Q: What surface does the nanobody cover on this PepSY domain-containing protein from Pseudomonadota?
Target: MRKITAFLTASLLTASVAWADQPGADWISKDQAEAALKAAGYTEITKIEADDGHWEGEGTKQDGMKYEFHVDPHSGKITKDEMDH
Starting nanobody: QVQLVESGGGSVQAGGSLRLSCAASGSFAFINPAGWYRQAPGKQRELVAAIKNNGSTDYADFVKGRFTISRDNAKNTVYLQMNSLKPEDTAVYYCKAKVFDLSRGYGLYDYWGQGTQVTVSS

Predicted structure:
Amino acid sequence: MRKITAFLTASLLTASVAWADQPGADWISKDQAEAALKAAGYTEITKIEADDGHWEGEGTKQDGMKYEFHVDPHSGKITKDEMDH
Amino acid sequence: QVQLVESGGGSVQAGGSLRLSCAASGSFAFINPAGWYRQAPGKQRELVAAIKNNGSTDYADFVKGRFTISRDNAKNTVYLQMNSLKPEDTAVYYCKAKVFDLSRGYGLYDYWGQGTQVTVSS
Repeated sequence: MRKITAFLTASLLTASVAWADQPGADWISKDQAEAALKAAGYTEITKIEADDGHWEGEGTKQDGMKYEFHVDPHSGKITKDEMDH
Repeated sequence: QVQLVESGGGSVQAGGSLRLSCAASGSFAFINPAGWYRQAPGKQRELVAAIKNNGSTDYADFVKGRFTISRDNAKNTVYLQMNSLKPEDTAVYYCKAKVFDLSRGYGLYDYWGQGTQVTVSS
């Protein structure tokens, strides 16, 4: 009689806690950051997330070109607005 | 050109309710954060309630449990529901908010409303 060792792999599905920054309590919201970007000429926002102390991401303007942005979470000012290559 | 406009003030008997509203006018994108202040005759202007974007609220001790601050982001409007009003609540109520002003370099600036009178009779 051979010993059969069954490995029960308990899959520890650690809920992947994304280590993305959480917006501060006094930040403008994501929707407000998008409103600021749209007011500044963005026609579509493809990515926006809280990171490194600001709202950051990418989108397109009316010229159809992609841009990378940072939005200051306290003033709502766009602090990076650079065309992607 | 951006202005904050309060409405909903008036006269009410003690124990009554009023709902104040604050909205922006002019060339703006949104309002945030917001608060209500009041000034009774001969007193300094004092905080009543504030609301942050994450939904957290702060209330002065004298109004906790009777007043509720809220906002409607779709309408860019901030509210103060005032219940169980007392004669001591008689004051001019002011809205203060940051408004994303499209005419001033696309940023948030502080604005005060002109005030709305609340009078509570005993």

A: An alanine-rich helical face, from Q32 to A40, and two loops, A25 to I28 and H74 to K77. Numbering is sequential along each chain, not an antibody scheme. Every structure and binding verdict here is computed, not measured.

Q: Replacements are made in the nanobody and judged against the reference, the best design so far. Any predicted binding benefit from L108M?

A: None; it's a predicted liability. In CDR3, L108 rests against target S75, and their backbones hydrogen-bond. Methionine yields no reliable pose, perhaps because its flexible chain supports that pairing less well.

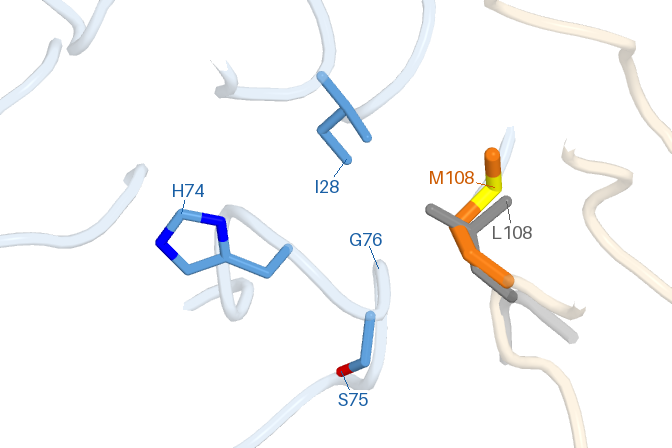
L108M near target I28 and H74 to G76, with the old side chain gray, the new orange and target residues blue. Each close-up shows one of several predicted models, with close polar atoms joined by dashes; the text follows the consensus of the predictions, so the two can differ.

Q: Is K52T+N54D predicted to out-bind the reference?

A: No, it falls short in the prediction. Both original CDR2 residues lean on target A25, and the variant's placement is uncertain. Removing a positive charge and adding a negative one near target D26 may be unfavorable, but neither replacement is isolated.

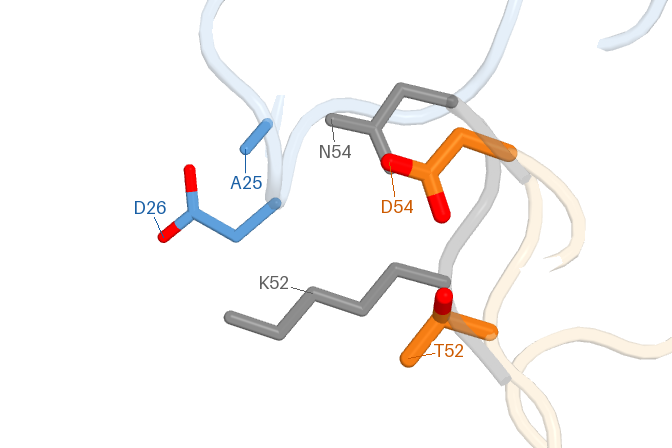
K52T+N54D beside target A25 and D26.

Q: Would you expect L108F+Y109I to destabilise the complex?

A: Yes, severe destabilisation is predicted. The pair alters the leucine against target S75 and a tyrosine that grazes target K77. With no dependable pose, the blame can't be divided.

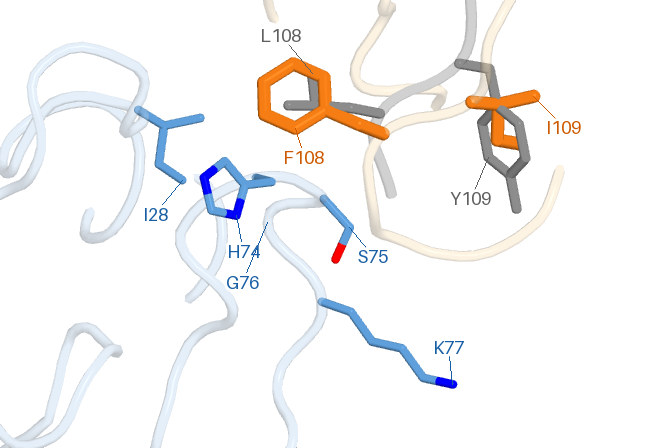
L108F+Y109I near target I28 and H74 to K77.

Q: Quick check on F30Y: gain, loss, or wash?

A: A large predicted loss. F30 in CDR1 nestles against target I28, Q32 and A35. Tyrosine leaves the pose unresolved; its hydroxyl may lack room or a hydrogen-bond partner there.

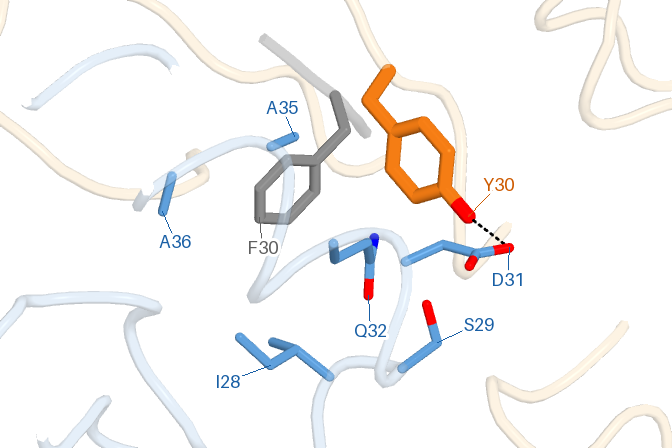
F30Y among target I28, Q32, A35 and A36.

Q: Would G107P be expected to bind less well than the reference?

A: Yes, much weaker binding is predicted. G107 only brushes target S75 and K77, but it adjoins L108's backbone pairing. Proline gives no trustworthy pose, and its ring may force an unsuitable bend in CDR3.

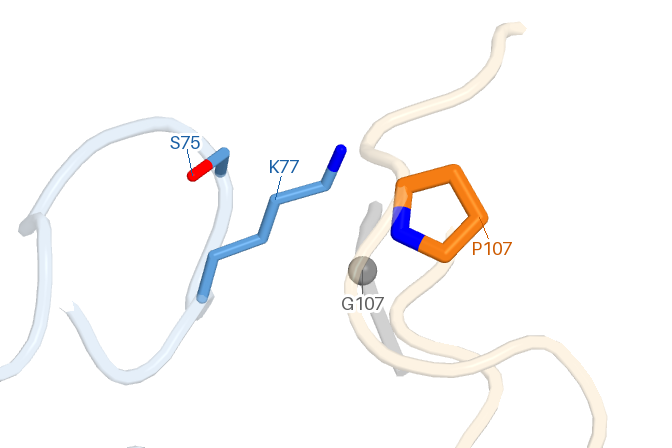
G107P laid onto the reference pose, beside target S75 and K77.

Q: Is L102R harmful or helpful to the complex?

A: Harmful, by prediction. L102 in CDR3 just reaches target A39, whose methyl offers a charge nothing to pair with. That may matter, though the arginine variant can't be placed with confidence.

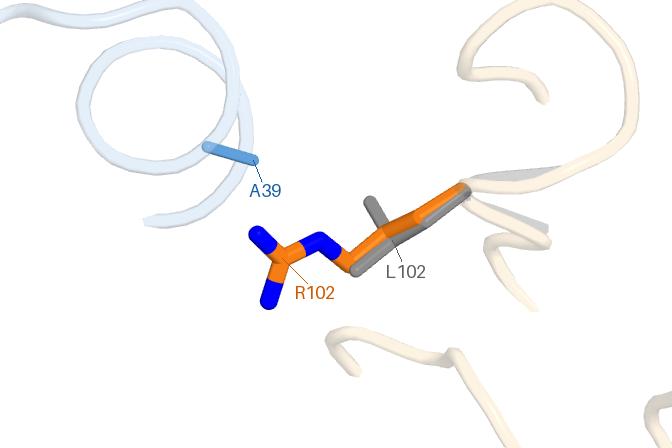
L102R beside target A39.

Q: Any computed binding benefit from G107A?

A: Yes, a predicted benefit. Alanine settles against target K77, which glycine only skimmed, although binder I31 loses its backbone hydrogen bond to target Q32. A methyl plausibly adds packing and steadies the loop without proline's tight constraints. This design becomes the reference.

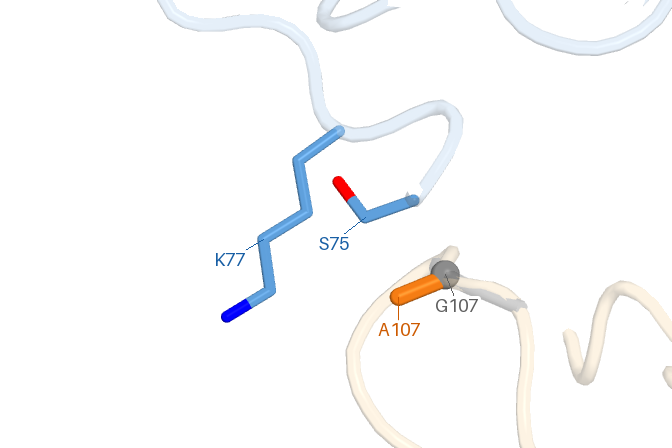
G107A beside target S75 and K77.

Q: Can L102F be expected to out-bind that reference?

A: No, it's predicted to fall short. The ring meets target A39 more fully than leucine does, but binder A107 loses its contact with target K77. Bulk here may shift the loop, trading one contact for another.

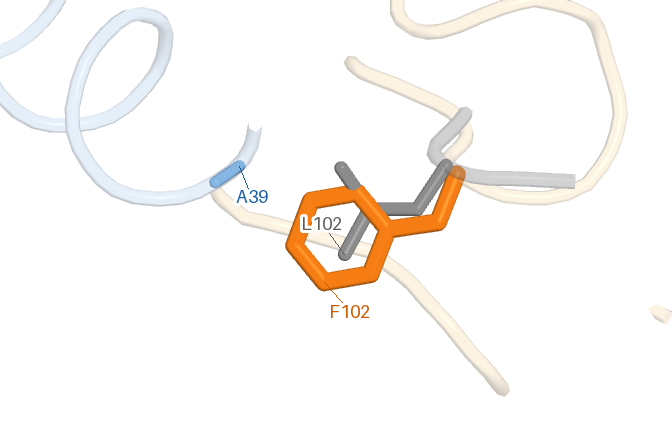
L102F beside target A39.

Q: Would you expect F100K to destabilise the complex?

A: Yes, the modelled complex is greatly destabilised. F100 in CDR3 spans target A36 and G76, linking helix and loop. Lysine produces no convincing pose; a flexible, charged chain probably covers those small residues poorly.

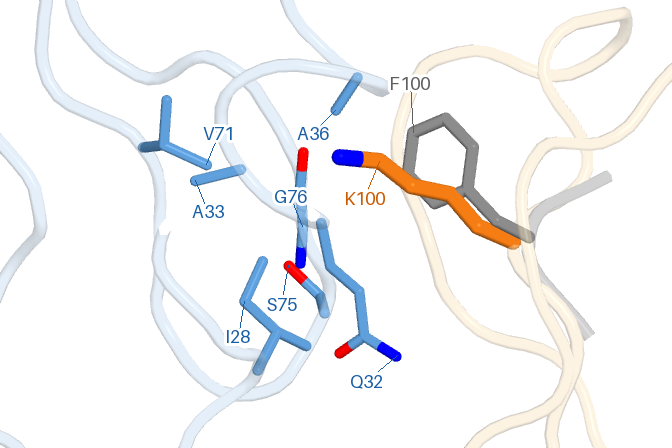
F100K laid onto the reference pose, near target I28, Q32, A36 and G76.

Q: F30R: gain, loss, or wash?

A: A heavy computed loss. In this reference F30 lies against target I28 and Q32, and arginine finds no settled arrangement. Together with tyrosine, this suggests the site prefers a wholly nonpolar ring.

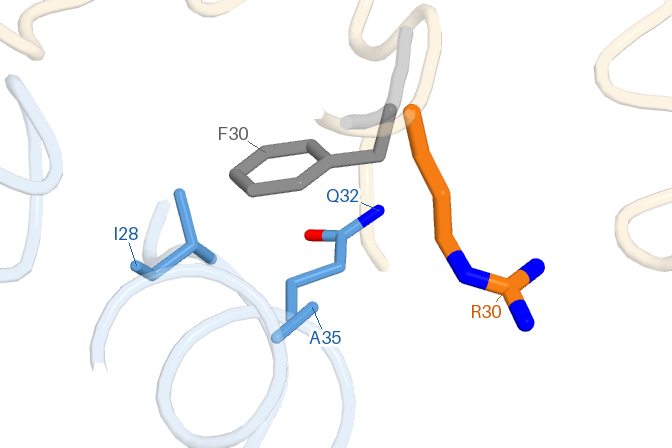
F30R laid onto the reference pose, near target I28, Q32 and A35.

Q: Is F30Y+F100R predicted to bind less well than the reference?

A: Yes, far weaker binding is predicted, and the pose is uncertain. Polar groups replace or extend the rings on target I28 and Q32 and on A36 and G76. F30Y alone already fares badly, so arginine's share is unknown.

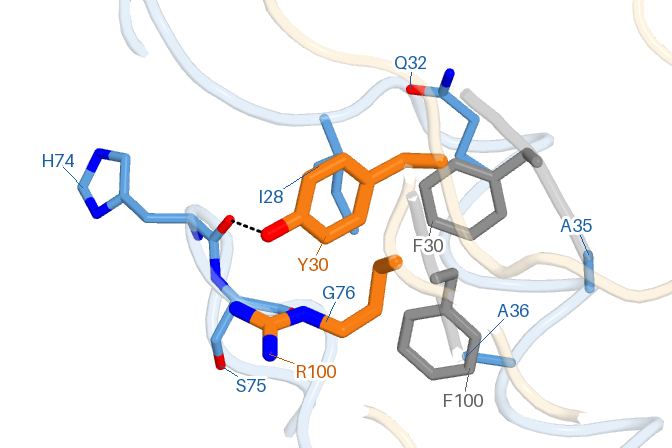
F30Y+F100R near target I28, Q32, A36 and G76.

Q: Is A29L harmful or helpful?

A: Helpful, the prediction says. A29 in CDR1 makes no lasting contact, whereas leucine reaches target A35, probably covering exposed nonpolar surface on the helix. Binder N54 gains contact with target A25, while binder N32 loses its packing against target Q32. This design is the new reference.

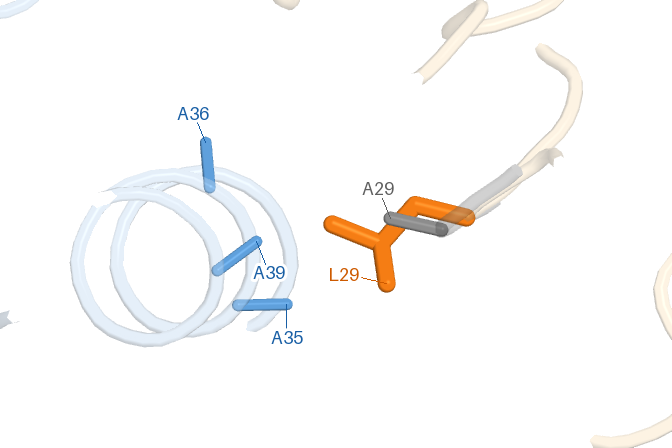
A29L near target A35, A36 and A39.

Q: Any modelled binding benefit from N53S+V99I?

A: Yes, a benefit is predicted. N53 in CDR2 hydrogen-bonds to target W27's backbone and touches W27 and I28. Serine bonds to D26's backbone instead and lies against D26 and W27, while binder N32 regains target Q32. The shorter side chain may fit this loop better. Position 99 has no consistent target contact either way, but could act indirectly, so credit stays with the pair. Both enter the reference.

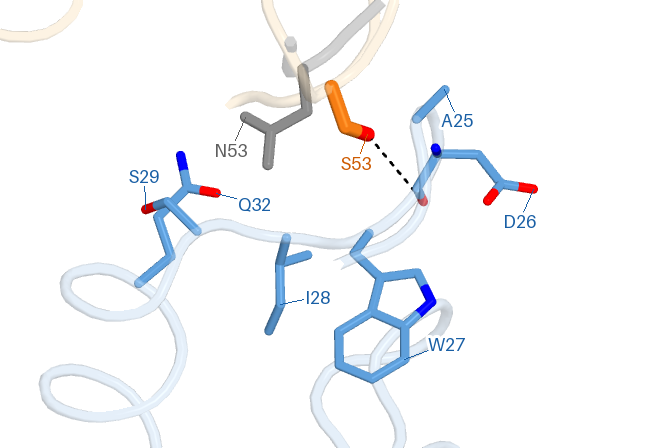
N53S near target A25 to S29 and Q32.

Q: Is K52R+L108V expected to out-bind the reference?

A: No, it falls far short in the model. K52 only grazes target A25, while L108 holds target S75. Valine's branching near the backbone might disturb that hold, but the pose is unreliable and the effects can't be separated.

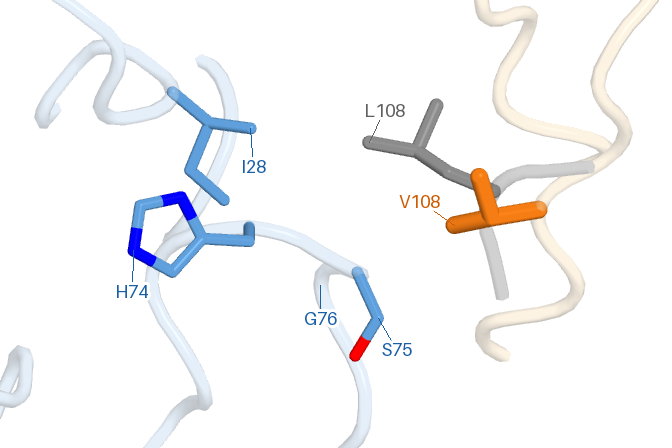
L108V near target I28 and H74 to G76.

Q: Would you expect L29D to destabilise the complex?

A: Yes, marked destabilisation is expected. Leucine covers target A35; aspartate gives no credible pose. Pressing a carboxylate against alanines would likely cost it water without supplying a partner.

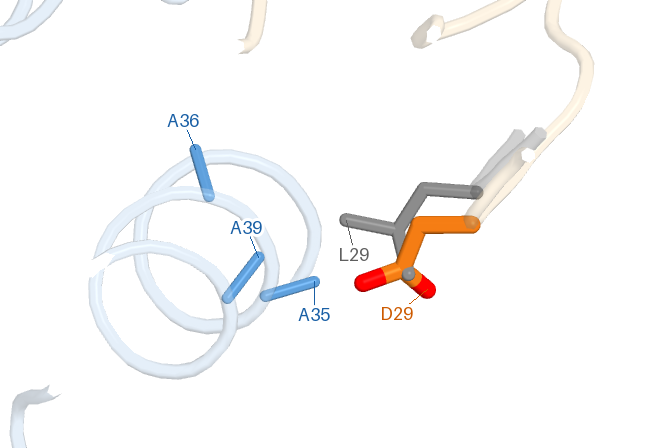
L29D near target A35, A36 and A39.

Q: Y106P+L108V: gain, loss, or wash?

A: A large predicted loss. Y106 in CDR3 rests on target A39, which proline scarcely reaches. Valine still touches target S75, but the backbone hydrogen bond disappears. Binder S53 also loses its hold on target D26 and W27, suggesting the pair shifts the whole nanobody.

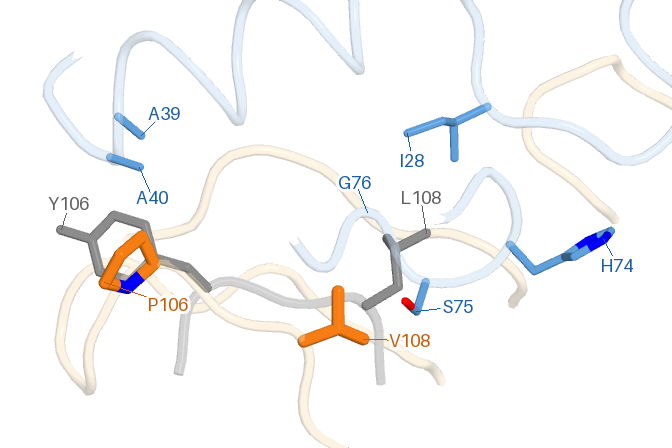
Y106P+L108V near target A39, A40 and H74 to G76.

Q: Would F28V+K52R be expected to bind less well?

A: Yes, much weaker binding is predicted. Arginine forms a salt bridge with target D26, where lysine only brushed A25, yet binder S53 loses its bond to D26's backbone and its contact with W27. Binder position 28 has no stable target contact before or after, though its ring may support CDR1. A new salt bridge doesn't guarantee a better interface.

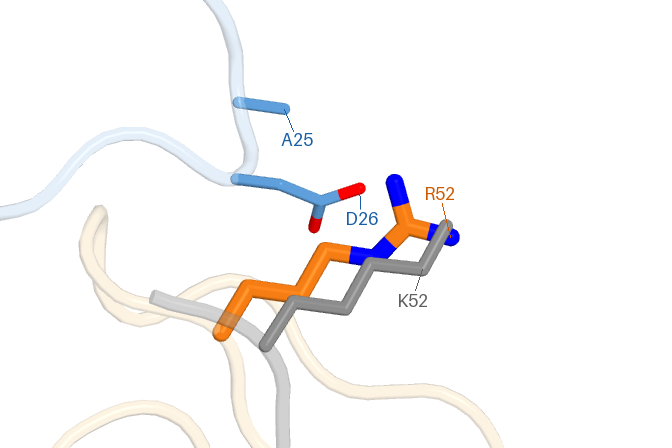
K52R beside target A25 and D26.

Q: Is P33T+K52R harmful or helpful?

A: Very harmful, as modelled, with no clear pose. P33 makes no sustained target contact and K52 hardly meets target A25, so the contacts don't explain it. Proline may help shape CDR1, but K52R could equally be responsible.

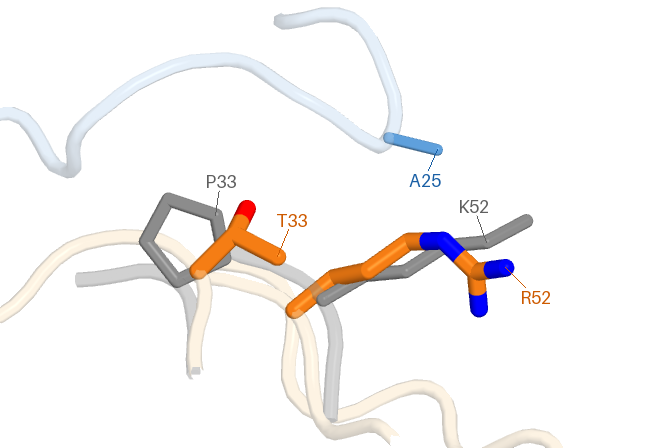
P33T+K52R laid onto the reference pose, near target A25.

Q: Which design comes out best overall?

A: A29L+N53S+V99I+G107A, predicted to bind far better than the start, with moderate confidence in its interface.
Final nanobody: QVQLVESGGGSVQAGGSLRLSCAASGSFLFINPAGWYRQAPGKQRELVAAIKSNGSTDYADFVKGRFTISRDNAKNTVYLQMNSLKPEDTAVYYCKAKIFDLSRGYALYDYWGQGTQVTVSS

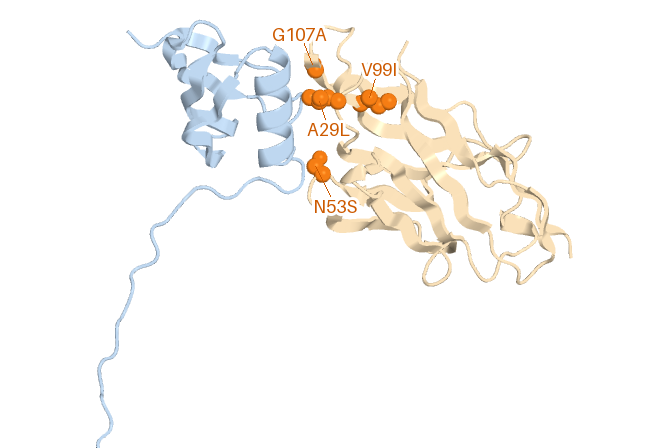
The final complex, target pale blue and nanobody pale orange, with side chains that differ from the start as orange spheres.

Q: What does this target want from a binder?

A: The predictions favor nonpolar cover for its helix and hydrogen bonds to its loop backbones. Binder L29 covers target A35, F30 lies on I28 and Q32, F100 spans A36 and G76, and Y106 meets A39. Binder L108 pairs backbones with target S75, and alanine is preferred next door at 107. Small polar residues complete the interface: binder N32 bonds to target Q32, S53 to D26's backbone, and N54, through its own backbone, to A25's.

The predictions disfavor charge at binder positions 29, 30, 100 and 102, tyrosine at 30, phenylalanine at 102, proline at 107 and methionine at 108. Every design altering L108 or K52 fares worse, although K52 only changes alongside another replacement. The predictions also disfavor gaining one contact while loosening the grip on a target loop, as happens with L102F and F28V+K52R.